Designing a nanobody against a Planctomycetota metal-dependent hydrolase

The surface we are looking at today is a patch of loops and short helical stretches on a metal-dependent hydrolase from Planctomycetota, covered by a nanobody. All structures and binding outcomes here came from computation, with nothing measured.

Here is the target: MIDVNVNLSRWPFRRLPYDETPRLIEKLLASGITEAWAGSFDGLLHQDVAGVNARLTAECRSSGGLLKPVGTIHPLLPDWEDDVRRCGEQYGMHAIRLNPNYHGYRLDDPVCDQLLDLAAERQLVVQVALKMEDVRTHHPLMKVPTVDVAPLEALVRRHPQARLVILNGSGTVTSAAAANLTTLGPVYFDISHAEQVGALEQLVKVVPHERLLFGSHFPFFNLESALLKFRESELGGAVTSAIQSGNAKTLMGKK

And here is the starting binder: QVQLQESGGGLVQAGGSLRLSCAASGRTSGILVRGWFRQAPGKEREFVAAILVFSNVANYADSVKGRFTISRDNAKNTVYLQMNSLKPEDTAVYYCAALAREGDELAELYWGQGTQVTVSS

Co-folded model of the target and the binder:
Amino acid sequence: MIDVNVNLSRWPFRRLPYDETPRLIEKLLASGITEAWAGSFDGLLHQDVAGVNARLTAECRSSGGLLKPVGTIHPLLPDWEDDVRRCGEQYGMHAIRLNPNYHGYRLDDPVCDQLLDLAAERQLVVQVALKMEDVRTHHPLMKVPTVDVAPLEALVRRHPQARLVILNGSGTVTSAAAANLTTLGPVYFDISHAEQVGALEQLVKVVPHERLLFGSHFPFFNLESALLKFRESELGGAVTSAIQSGNAKTLMGKK
Amino acid sequence: QVQLQESGGGLVQAGGSLRLSCAASGRTSGILVRGWFRQAPGKEREFVAAILVFSNVANYADSVKGRFTISRDNAKNTVYLQMNSLKPEDTAVYYCAALAREGDELAELYWGQGTQVTVSS
Repeated sequence: MIDVNVNLSRWPFRRLPYDETPRLIEKLLASGITEAWAGSFDGLLHQDVAGVNARLTAECRSSGGLLKPVGTIHPLLPDWEDDVRRCGEQYGMHAIRLNPNYHGYRLDDPVCDQLLDLAAERQLVVQVALKMEDVRTHHPLMKVPTVDVAPLEALVRRHPQARLVILNGSGTVTSAAAANLTTLGPVYFDISHAEQVGALEQLVKVVPHERLLFGSHFPFFNLESALLKFRESELGGAVTSAIQSGNAKTLMGKK
Repeated sequence: QVQLQESGGGLVQAGGSLRLSCAASGRTSGILVRGWFRQAPGKEREFVAAILVFSNVANYADSVKGRFTISRDNAKNTVYLQMNSLKPEDTAVYYCAALAREGDELAELYWGQGTQVTVSS
């Protein structure tokens, strides 16, 4: 099973379970996860994004192949283009992760177009995380609104070859809007925020199941609850296998 | 330790303006967020505004949106709160605040001493 939505490092504003990477690795393995796409919380609030990506890469290399690093790109920092280059060329990453709401830009900012072009040149998947923590758990000084998705359709139309993963998007992108986005380009959605009973079963009725990815948002969310979504949904073996691993392999160009 | 010192409070008529300042000193490396809270007599301290140091993303309480603006002067380690269209219900002691982190530890909240703002009707 491939988990496309995992976070390393310590959350600054409260203690999360499994916020030490060796313990997080043990939990993922015990749960049947064989590949996890891991970003770093440090990338949200750090000016030294290059240092964050270097440490993330080193940490993932010590995981025995379980953790695949997803580099942070903050495109309003100086030299951010070199960060994209390092992720793709120096570290050999398959993906980068964007946090527009923490980094202070909108999806209609021209820098997003430049970033998608640079990522496409290096065959990088681009993850866009629409939120990190639930609004009810925000520190009073650290209230970060969910990413405004109104510009997202236009961005996809301008970059129809860009391989995009929308993380944490349920409840922000409607199922109908998500289905429409999948017709415009290679746009995928994780299921981390499909939390209600039967939510995944309803989602596959509207969004092509080939564009859905298993993503847990671990350690923010309980990993067991993420896995129970499949047991509580009557999807069939082929659909389950596609969401759990096959679709992520297709996204990366593997068979 | 981070030390915070507010200034710029005072008495102002309703509809008027004030600008609060908050200077930071001490161990200011590792500050993630600068902000303002206020406390009226007999009420709990409430959030007013905050600004993220790295991105300049600003957030406001609904009661002050469009009237108050938070900004920074990095050269002076100072944060400002521009308060326009003041109302009697804005009367409070205003506290500047900072969330600061050392290494990968939990961020800690630091407070200034407070400055009184009084809005007369």

Numbering runs sequentially along each chain, without an antibody scheme. At the start, the binder's CDR3 lay along the target's Arg10 to Arg14 and reached His139, while CDR2 met Leu45, Gln47, Tyr102, His103 and Met142. Framework and loop residues gathered around the target's Leu141. Each variant was compared with the baseline, the best design up to then.

1. Variant p.Phe54Leu, in CDR2, gave a predicted loss in affinity. Leucine kept the ring's contacts with the target's Leu45 and Gln47 and added His74, so the contacts did not explain the loss. Phe54 stayed.

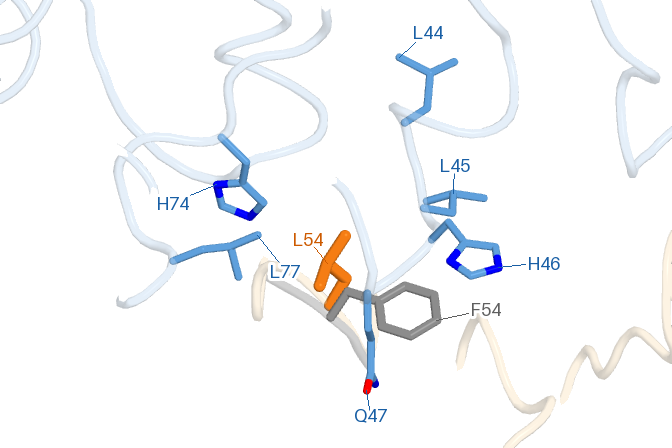
The p.Phe54Leu replacement near target Leu45, Gln47 and His74, with the old side chain gray, the new one orange and target residues blue. These views use one predicted model apiece and draw its polar contacts as dashes; the text follows the consensus of the predictions, so the two can differ.

2. With p.Leu99Phe, in CDR3, computed affinity declined relative to the baseline. Leucine had touched the target's Phe13, His139 and Leu141. Phenylalanine gave up Leu141, and the binder's Ala107 and Leu109 lost packing too. Perhaps the rigid ring crowded its neighbors, and we kept leucine.

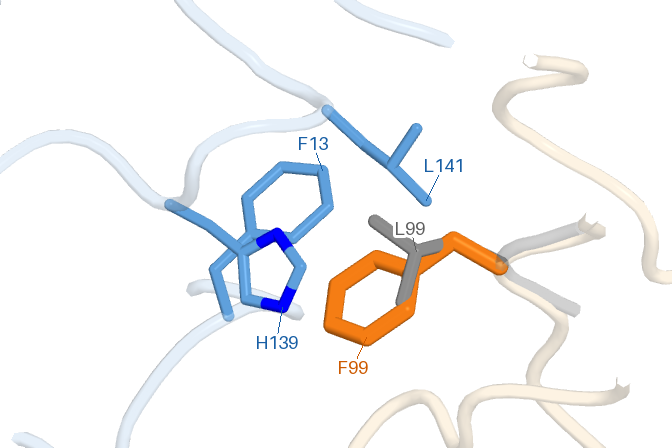
The p.Leu99Phe replacement beside target Phe13, His139 and Leu141.

3. Together, p.Val33Leu in CDR1 and p.Leu52Ile in CDR2 were expected to lower affinity. Leu33 reached beyond the target's Leu141 to Phe13 and Met142, and Ile52 added Leu45. But the binder's Leu32 and Ala107 came off Phe13, and Phe54 off Leu45. The newcomers may simply have displaced existing packing, and neither was retained.

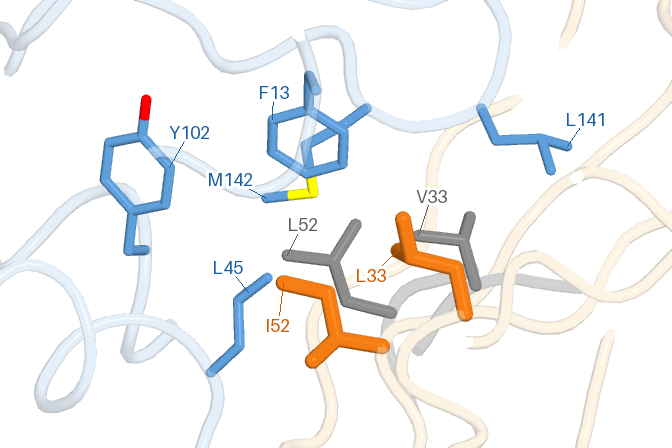
The p.Val33Leu and p.Leu52Ile replacements among target Phe13, Leu45, Leu141 and Met142.

4. In CDR1, p.Gly35Phe strongly disfavored binding in the prediction. Glycine had only grazed the target's Leu141, and the variant could not be placed reliably on the target. There was probably no room for a ring, so glycine remained.

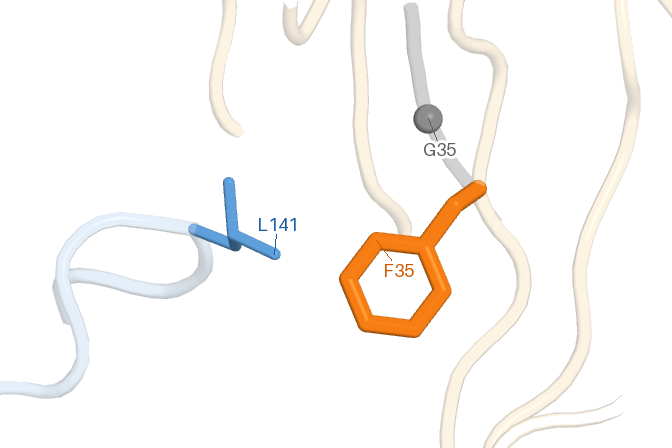
The p.Gly35Phe replacement next to target Leu141.

5. With p.Ala50Val in CDR2 and p.Leu109Thr in CDR3, predicted binding went down. Val50 still touched the target's Leu141, while Thr109 traded packing against His139 for a hydrogen bond and also met Leu141. Around that leucine, the binder's Ala97 gained contact and Phe47 lost it. We could not separate the two effects, and the baseline stood.

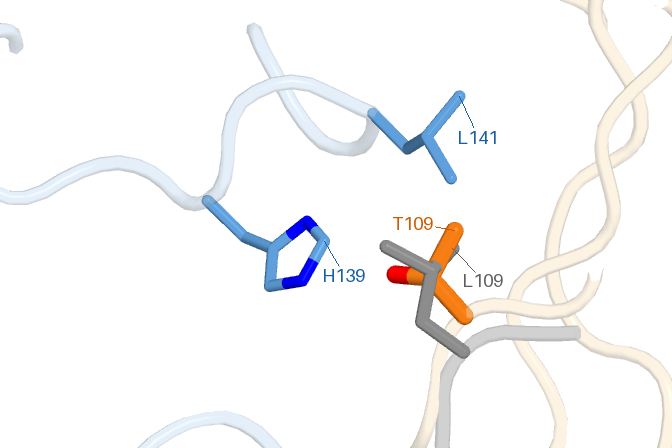
The p.Leu109Thr replacement beside target His139 and Leu141.

6. Once p.Val33Ala and p.Leu52Arg were made, the binder was predicted to grip more tightly than the baseline. Alanine still touched the target's Leu141. Arginine kept the Met142 contact and added a hydrogen bond to the backbone of Asn101, as suits a long side chain with a polar tip. The gain came even though the binder's Ser55 lost its bond to Tyr102 and Leu32 left Phe13. The credit belonged to the pair, which became the baseline.

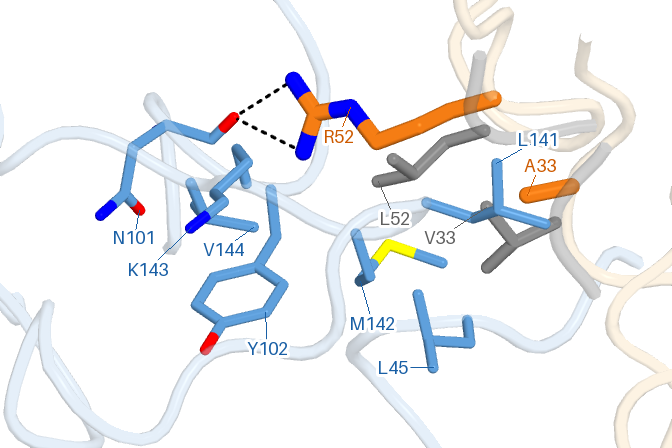
The p.Leu52Arg and p.Val33Ala replacements near target Asn101, Leu141 and Met142.

7. The CDR3 variant with p.Leu99Asp and p.Arg101Lys showed a large computed loss in affinity, and no dependable binding arrangement emerged. Leu99 had occupied a largely hydrophobic spot, and Arg101 had bonded to the backbone of the target's Arg10 and rested against Pro12. Burying a charge at position 99 was a plausible cause, though lysine may have contributed. Both were dropped.

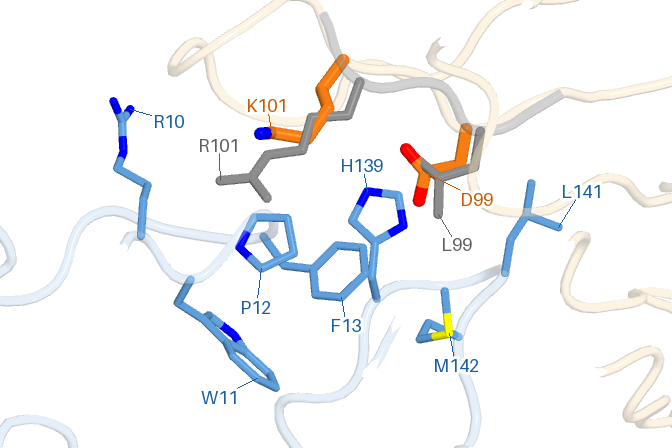
The p.Leu99Asp and p.Arg101Lys replacements with target Arg10, Pro12, Phe13, His139 and Leu141.

8. With p.Asn59Gln, in CDR2, modelled affinity was on par with the baseline. Asparagine had just brushed the target's Lys143, whereas the longer glutamine packed against it and bonded to the backbones of Pro140 and Lys143. Those bonds may only have replaced bonds to water. Asn59 stayed.

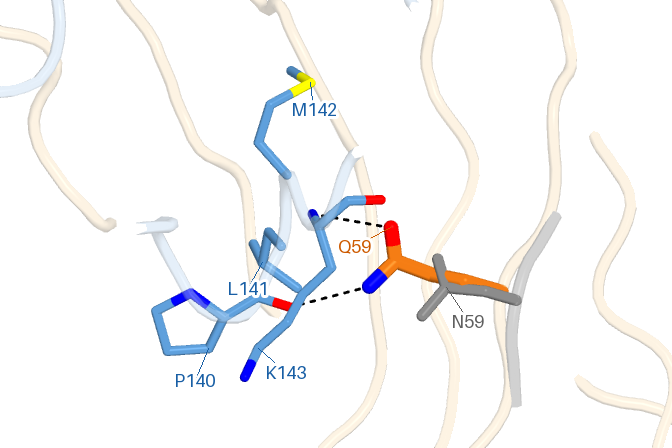
The p.Asn59Gln replacement beside target Pro140 and Lys143.

9. On the baseline carrying Ala33 and Arg52, p.Phe54Leu was expected to raise affinity. Leucine kept the target's Leu45 and Gln47 and now reached His46, His74 and Leu77, while the binder's Arg52 picked up Val144. Remember that this same replacement lost in variant 1. The intervening changes apparently let leucine settle in differently, and we carried it forward.

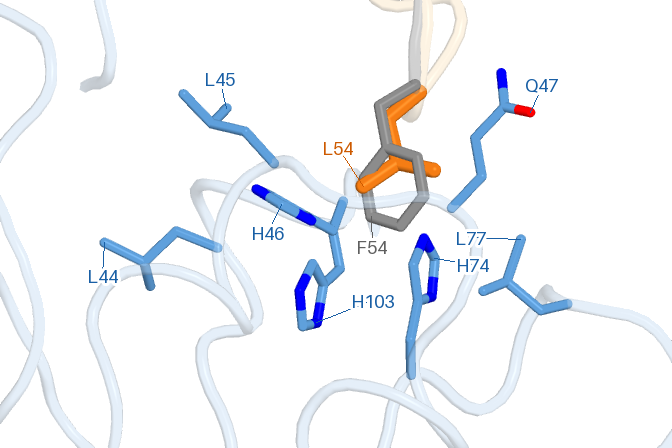
The p.Phe54Leu replacement among target Leu45, His46, Gln47, His74 and Leu77.

10. Within CDR3, p.Ala107Pro with p.Leu109Glu had a neutral predicted influence on binding. Glutamate gave up the target's Leu141 but hydrogen-bonded to His139. Proline, which has no amide hydrogen, lost alanine's backbone bond to Pro12, and the binder's Arg101 lost its bond to Arg10. Gains and losses may have cancelled, and the baseline was unchanged.

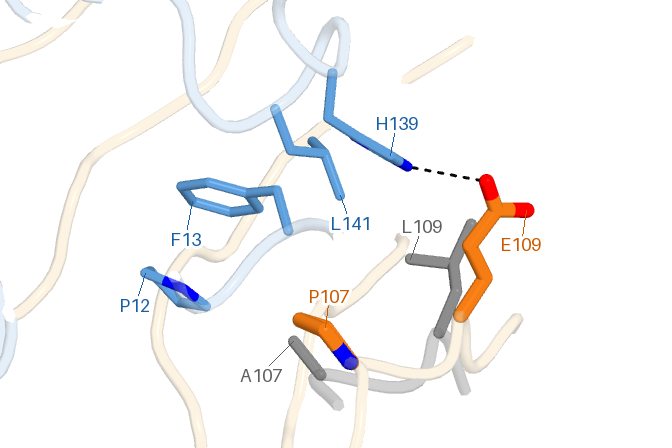
The p.Ala107Pro and p.Leu109Glu replacements with target Pro12, Phe13, His139 and Leu141.

11. With p.Leu54Tyr, computed binding went down. Tyrosine held the target's Leu45, His46 and Gln47 but lost His74 and Leu77, and the binder's Arg52 slipped off Val144. In this background, a branched side chain seemed to fit better than a ring, so Leu54 remained.

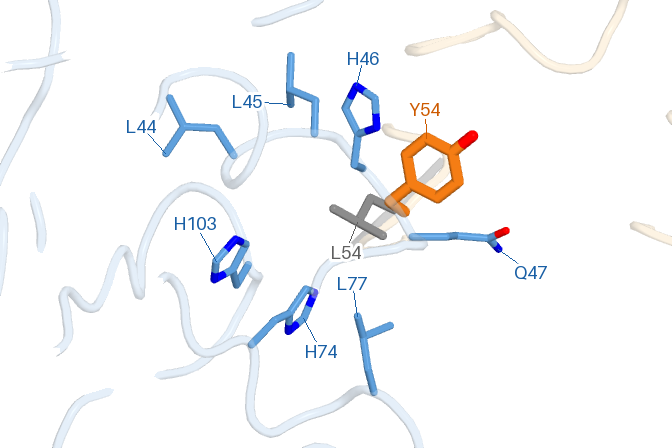
The p.Leu54Tyr replacement near target Leu45, Gln47, His74 and Leu77.

12. Once p.Leu106His and p.Ala107Pro were made, the binder was expected to grip far more loosely. Histidine kept leucine's contacts with the target's Arg14 and Arg15 and bonded to the Pro12 backbone. Proline again lacked alanine's bond, and the binder's Arg101 switched from Arg10 to His46. Disturbed pairing along this loop may have mattered, though neither replacement was tested alone or kept.

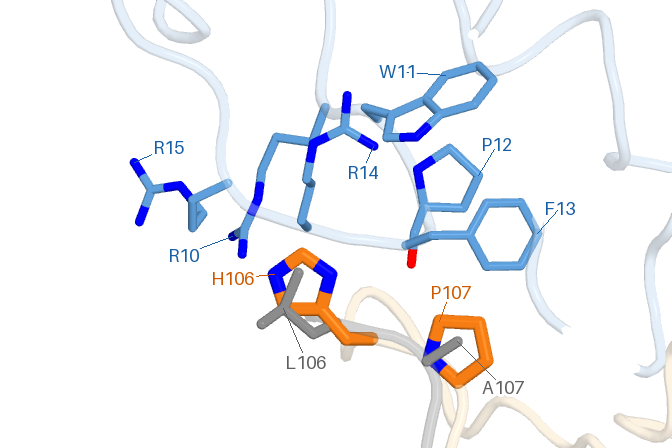
The p.Leu106His and p.Ala107Pro replacements along target Arg10, Pro12, Arg14 and Arg15.

13. The CDR1 variant with p.Ala33Thr and p.Gly35Met brought a large predicted loss in affinity, with no trustworthy model of the complex. Both original residues had faced the target's Leu141. Crowding at position 35 would agree with variant 4, although threonine could have shared the blame. We kept Ala33 and Gly35.

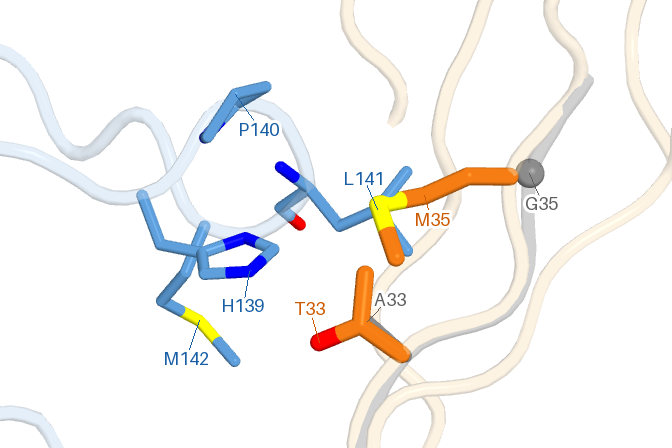
The p.Ala33Thr and p.Gly35Met replacements laid onto the earlier design's pose, near target Leu141 and Met142.

14. With p.Leu109Glu alone, computed affinity improved over the baseline. Glutamate again gave up the target's Leu141 and added a hydrogen bond to His139, a natural partner for a carboxylate, while the binder's Ala33 gained Met142. This suggested that proline had offset the benefit in variant 10. Glu109 was carried forward.

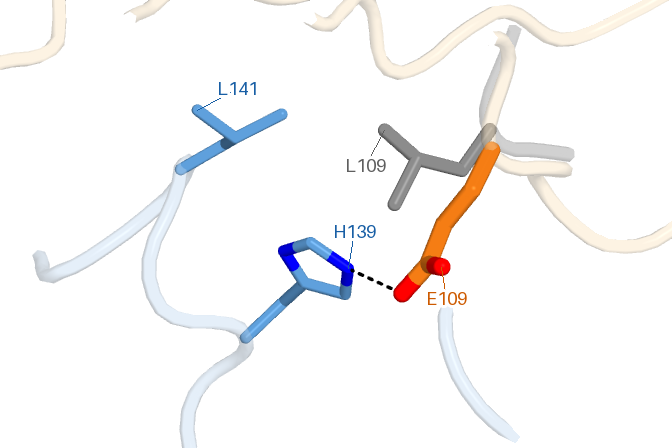
The p.Leu109Glu replacement beside target His139 and Leu141.

That brought us to the best design, combining p.Val33Ala, p.Leu52Arg, p.Phe54Leu and p.Leu109Glu. It had a confidently modelled interface and was predicted to bind far better than the start.

Here is its sequence: QVQLQESGGGLVQAGGSLRLSCAASGRTSGILARGWFRQAPGKEREFVAAIRVLSNVANYADSVKGRFTISRDNAKNTVYLQMNSLKPEDTAVYYCAALAREGDELAEEYWGQGTQVTVSS

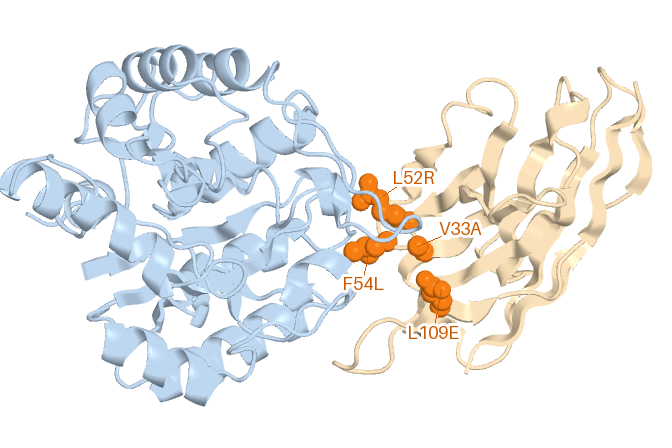
The final complex, with the target pale blue, the binder pale orange and side chains that differ from the start as orange spheres.

So what did this target want? The predictions favored a snug hydrophobic center around its Phe13, Leu141 and Met142, supplied by the binder's Leu32, Phe37 and Leu99, with small residues at 33, 35 and 50. They favored Arg52, introduced with Ala33, reaching the target's backbone at Asn101 and Tyr102, and only in that setting Leu54 against Leu45 and His74. In CDR3, they favored Glu109 at the target's His139, and keeping Arg101 and Ala107 bonded to the backbones of Arg10 and Pro12. They argued against bulk at binder position 35, a ring at 99 and tyrosine at 54 and, less certainly, against a charge at 99 or proline at 107.